Antibody Fv mutations against an ABM domain protein from the SAR202 cluster

A small alanine on a helix of the target, with the antibody's CDR-H2 loop gathered around it, was the most distinctive residue of this site. The target was an ABM domain-containing protein from the SAR202 cluster, possibly a single domain of it, and the binder was an antibody Fv. Every structure and effect on binding described here was inferred by computation, and none was observed in an experiment.

Target sequence: MAHVLVKFSVESYAKWRPMFNANESFRAQAGCQSAQVFRDGNNPFEILVLFEWDELENARKFSTSPELKAAMEESGVKGEAQFNFLHEV

Starting Fv: VH: EVKLEESGGGLVQPGGSMKLSCAASGFTFSSPFSNWVRQSPEKGLEWVAEIVVLRFNTAIYYAESVKERFTILRDDSKSSVYLQMNSLRAEDTGIYYCSRISYDEERGLLRGMDVWGAGTTVTVSS VL: DIQMTQSPTSLSASVGETVTITCRTSENVEDLLTWYQQKQGKSPQVLVYNADNLADGVPSRFSGSGSGTQYSLKINSLQPEDFGTYYCQHGLSGPRTFGGGTKLEIK

Binder residues are marked heavy or light and numbered sequentially along each chain, without an antibody numbering scheme. Residues with no chain label belong to the target. The alanine was A22, in a mostly helical site that ran from E11 to F26 and also took in E67, A70 and E74. CDR-H2 covered the end around A22, CDR-H1 and CDR-L3 met the middle near P18, and CDR-H3 and CDR-L1 reached the stretch from S12 to R17. Each mutant was made from the baseline, meaning the best design up to that point, and compared with it.

The first mutation, heavy F56R, replaced a CDR-H2 phenylalanine that rested against E67 and A70. Predicted affinity decreased, and the starting Fv remained the baseline. The arginine formed a salt bridge with E67 but no longer lay against A70. An ion pair at a protein surface competes with water, and this one probably did not repay the loss of a broad, nonpolar ring.

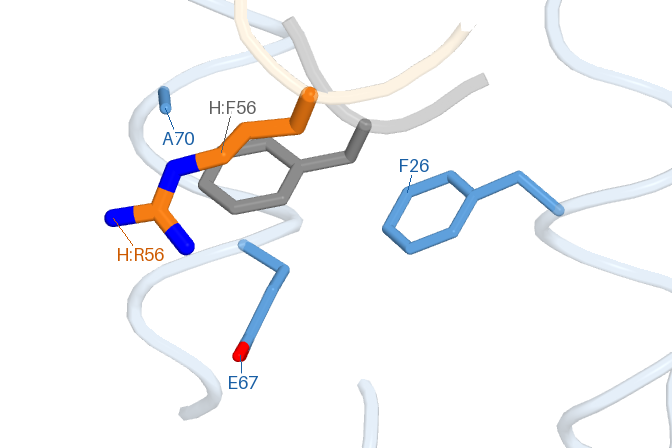
Heavy F56R beside target F26, E67 and A70, with the old side chain in gray, the new one in orange and target residues in blue. Dashes in these pictures mark polar contacts in a single prediction; the text goes by what most predictions agree on, which may be fewer bonds.

Next door, heavy N57R changed an asparagine that hydrogen-bonded to S25 and to the backbone of A22 while leaning on F26. This mutant came out far behind in the prediction and was dropped. The model gave no reliable placement for the complex, so no new contacts could be described. Asparagine's short amide can both donate and accept hydrogen bonds close to a helix, and the much longer arginine was unlikely to reproduce that geometry.

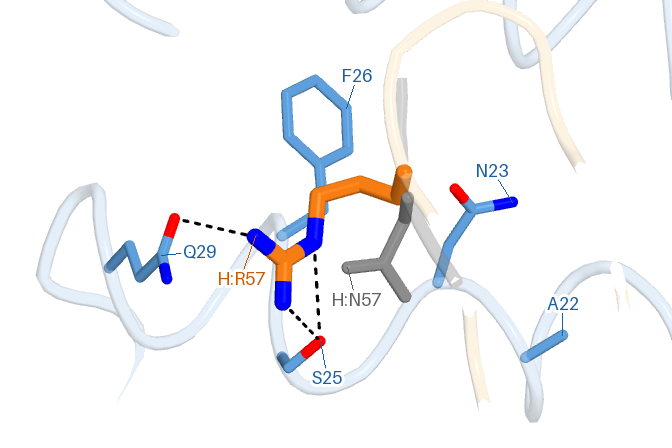
Heavy N57R with target A22, N23, S25, F26 and Q29.

In CDR-L1, light E30R reversed the charge of a glutamate that lay against Y13, hydrogen-bonded to it and formed a salt bridge with R17. Computed binding went down sharply, so the glutamate stayed. The arginine still touched Y13, but the hydrogen bond was gone and its positive charge sat close to that of R17. Turning an attraction into a repulsion was the likely reason for so large a loss.

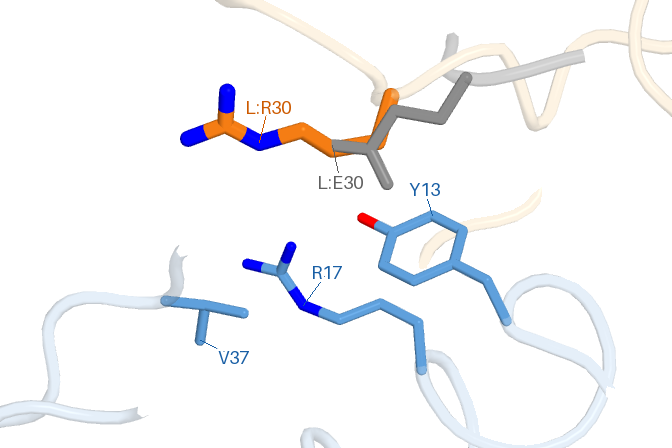
Light E30R with target Y13, R17 and V37.

Heavy T58S removed a methyl group from a CDR-H2 threonine that only grazed S25. The mutant was predicted to bind worse and was set aside. Serine made the same marginal contact, so the interface offered no explanation. The branched threonine may have helped to hold the loop in shape beside heavy N57.

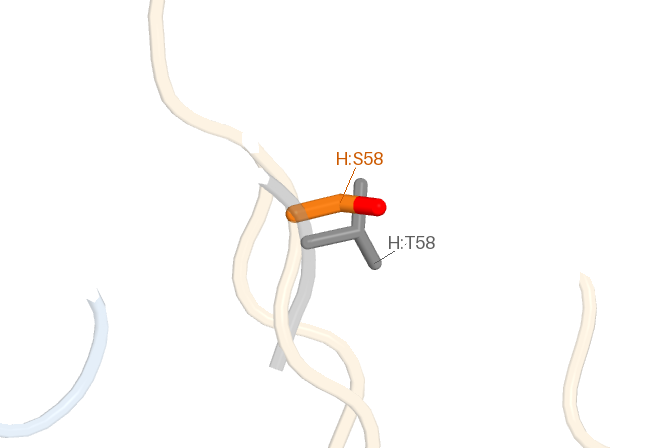
Heavy T58S, with no target residue near enough to be drawn.

Heavy F56K put a lysine in place of the ring that lay on E67 and A70. It was predicted to weaken binding, and the baseline did not change. The lysine reached both residues but formed no salt bridge with E67. Taken with the arginine mutant, this suggested that a flat, rigid ring suited the surface better than a flexible positive side chain, even with an acidic residue close by.

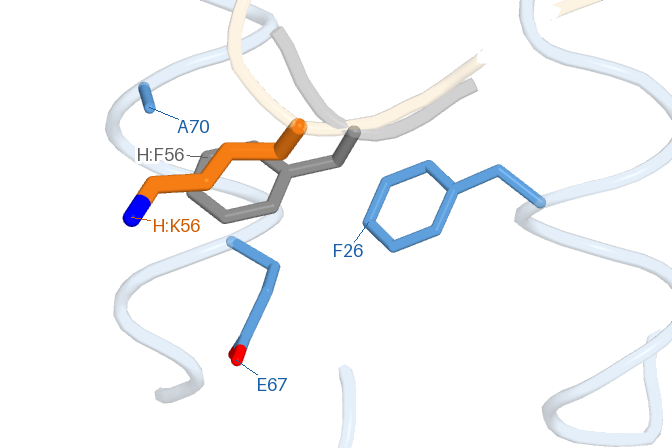
Heavy F56K with target F26, E67 and A70.

With heavy L54G, the side chain was removed from a CDR-H2 leucine that sat against A22 and E74. Predicted affinity fell steeply, and the leucine was kept. The modelled complex was too uncertain for its contacts to be read. The leucine had linked separate helical parts of the site, and glycine probably left that space empty while also making the loop more flexible.

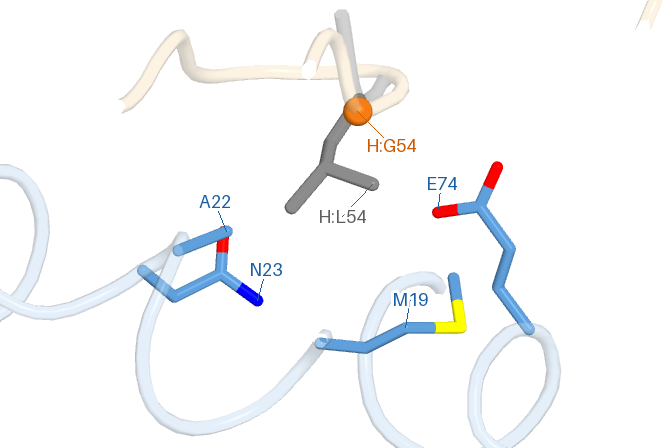
Heavy L54G with target M19, A22, N23 and E74.

Heavy V52I added one carbon to a CDR-H2 valine that was in contact with A22. The mutant came out behind in the prediction and was not carried forward. Isoleucine touched A22 just as valine had and found no new partner, so the contacts did not account for the difference. There may have been little spare room in the cluster of side chains around the alanine.

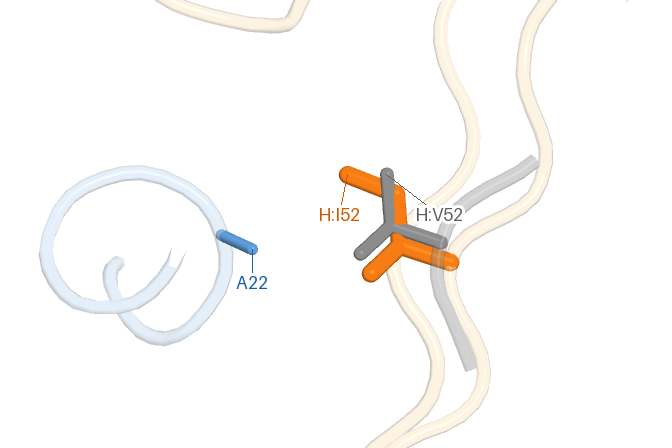
Heavy V52I with target A22.

Heavy T58E placed a negative charge at the threonine that brushed S25. Computed binding went down, leaving the starting Fv as the baseline. Glutamate also did little more than brush S25, and again the contacts gave no reason. Serine and glutamate both lack threonine's branch next to the backbone, which would fit a role in loop shape, although neither mutant established one.

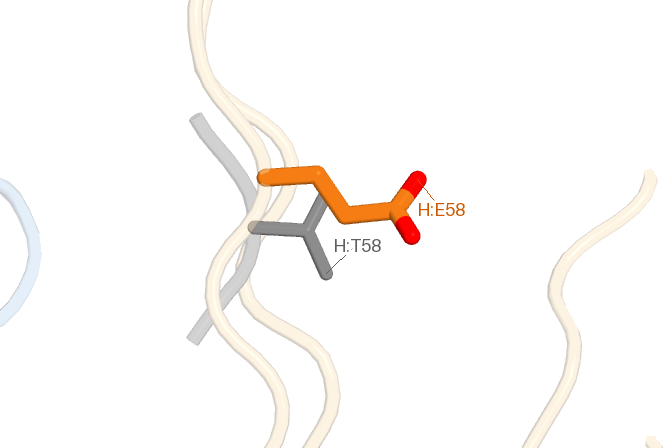
Heavy T58E, shown without target residues because none lay close enough.

In CDR-H3, heavy Y103D exchanged a tyrosine that lay against K15 for an aspartate. Predicted affinity increased, and this mutant became the baseline. The aspartate made only slight contact with K15, so closer packing did not explain the gain. A negative charge near the lysine's positive one was the plausible benefit, since electrostatic attraction does not require the groups to touch.

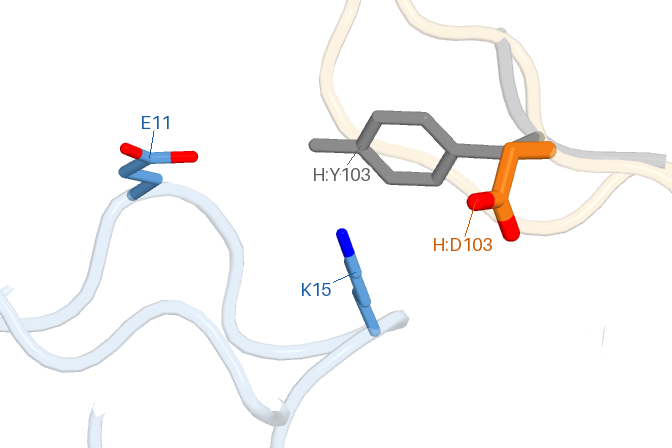
Heavy Y103D with target E11 and K15.

On that background, heavy N57P replaced the asparagine that touched F26 and hydrogen-bonded to S25 and the A22 backbone. The mutant was predicted to bind far worse and was discarded. Proline kept the contact with F26 but made neither hydrogen bond, and a new salt bridge between heavy R55 and E73 did not compensate. Proline has no polar side-chain group and also restricts the backbone. Along with the arginine mutant, it pointed to a need for asparagine's compact hydrogen-bonding amide.

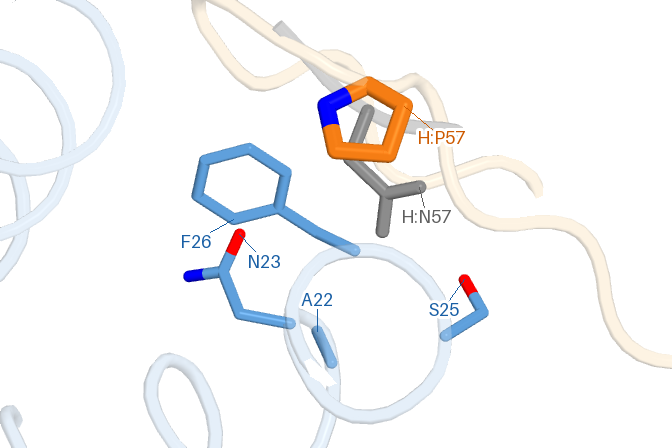
Heavy N57P with target A22, N23, S25 and F26.

Light L32R altered a CDR-L1 leucine that, in the current baseline, rested on A14 and P18. It was predicted to weaken binding, so the leucine remained. The arginine hydrogen-bonded to the backbone of A14 and lay against A14 and R17. Elsewhere, light E30 lost its salt bridge with R17, and the backbone of light L92 lost a hydrogen bond to N21. A positive side chain beside R17 probably disturbed the existing pairing, at a cost greater than the new hydrogen bond was worth.

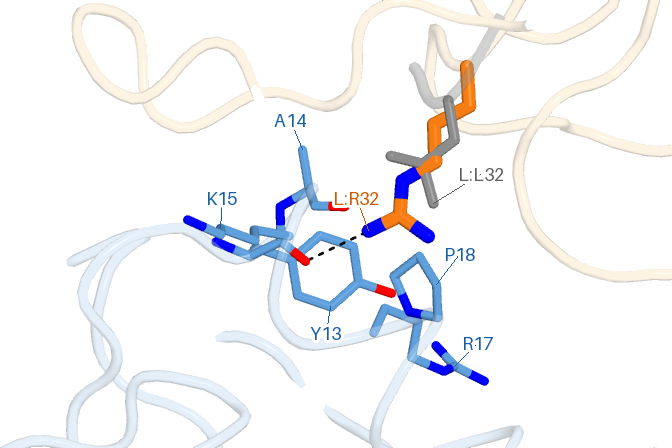
Light L32R with target Y13, A14, K15, R17 and P18.

The mutation heavy F33M swapped the CDR-H1 ring that lay on P18 for a flexible methionine. Computed binding dropped by a large margin, and the mutant was not kept. Methionine held no consistent contact with the target. Heavy L54 also came away from A22, and heavy N57 lost its hydrogen bond to S25. Aromatic rings pack well against proline, and these wider losses suggested that this ring also helped to seat CDR-H2.

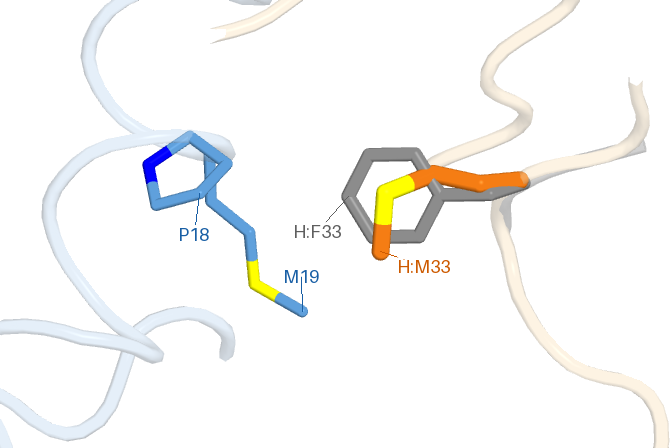
Heavy F33M with target P18 and M19.

Heavy L54Y put a larger, aromatic side chain at the leucine that touched A22 and E74. In the prediction it finished far behind the baseline, which stayed in place. The tyrosine contacted M19, A22, N23 and E74 and hydrogen-bonded to the M19 backbone, while light S93 gained a contact with P18. However, heavy N57 lost its hydrogen bonds to S25 and the A22 backbone. The added bulk probably pushed its neighbour out of position. Considered alongside glycine, tyrosine suggested that the space suited a medium-sized side chain.

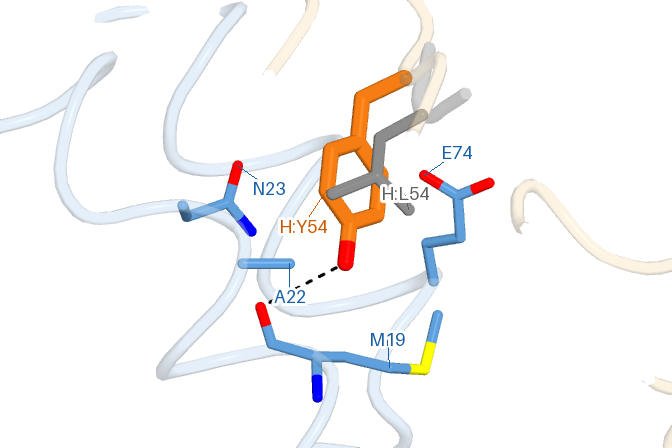
Heavy L54Y with target M19, A22, N23 and E74.

Light E30L substituted a neutral leucine for the glutamate that engaged Y13 and R17. Predicted affinity decreased, and the glutamate was retained. Leucine still lay against Y13 but could form neither the hydrogen bond nor the salt bridge. The loss was milder than the one seen earlier with arginine, consistent with one cost for removing the polar interactions and a further cost for placing a like charge near R17.

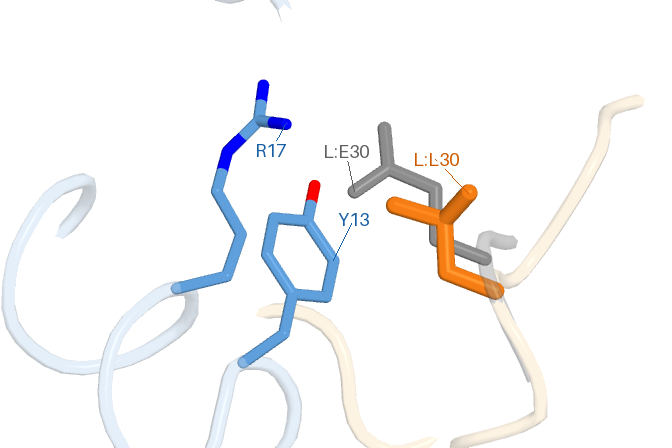
Light E30L with target Y13 and R17.

In CDR-H3, heavy L110F enlarged a leucine that sat against K15 and P18 in the baseline. The mutant was predicted to bind better and was adopted. The phenylalanine lay on A14 and K15 and no longer touched P18. Heavy P32 regained the contact with M19 that it had in the starting Fv, and light L32 exchanged its contact with P18 for one with Y13. The ring probably covered the alanine's methyl group and the lysine's hydrocarbon stem well, though the shifts around it may also have contributed.

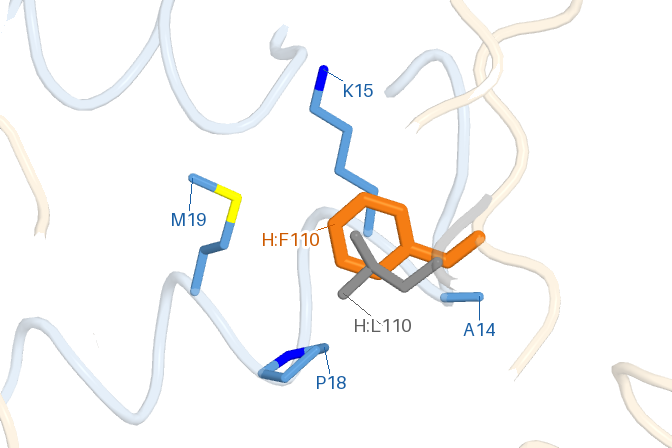
Heavy L110F with target A14, K15, P18 and M19.

The best design overall therefore carried heavy Y103D and heavy L110F, with the light chain unchanged. It was predicted to bind far better than the starting Fv, and its interface was modelled with confidence. In that model heavy D103 formed a salt bridge with K15, while heavy F110 lay against the same lysine.

Final Fv: VH: EVKLEESGGGLVQPGGSMKLSCAASGFTFSSPFSNWVRQSPEKGLEWVAEIVVLRFNTAIYYAESVKERFTILRDDSKSSVYLQMNSLRAEDTGIYYCSRISDDEERGLFRGMDVWGAGTTVTVSS VL: DIQMTQSPTSLSASVGETVTITCRTSENVEDLLTWYQQKQGKSPQVLVYNADNLADGVPSRFSGSGSGTQYSLKINSLQPEDFGTYYCQHGLSGPRTFGGGTKLEIK

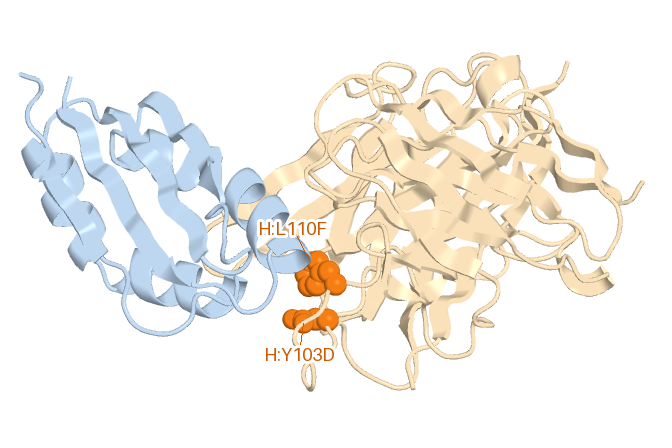
The whole final complex, with the target in pale blue, the binder in pale orange and the side chains that differ from the start as orange spheres.

For this target, the predictions favored a close fit around A22: valine at heavy 52, a medium-sized leucine at heavy 54, and asparagine at heavy 57 to hydrogen-bond with S25 and the A22 backbone. Threonine was preferred at heavy 58, for reasons the contacts did not reveal. Phenylalanine was favored at heavy 33 against P18 and M19, at heavy 56 against F26, E67 and A70, and at heavy 110 against A14 and K15. The target's basic residues were best met with acids, glutamate at light 30 for R17 and Y13 and aspartate at heavy 103 for K15, while leucine suited light 32. The predictions argued against positive charge near R17, against flexible side chains in place of the rings at heavy 33 and 56, and against emptying or crowding the space around A22. New contacts did not raise predicted affinity when they came at the expense of the heavy N57 hydrogen bonds or the light E30 salt bridge.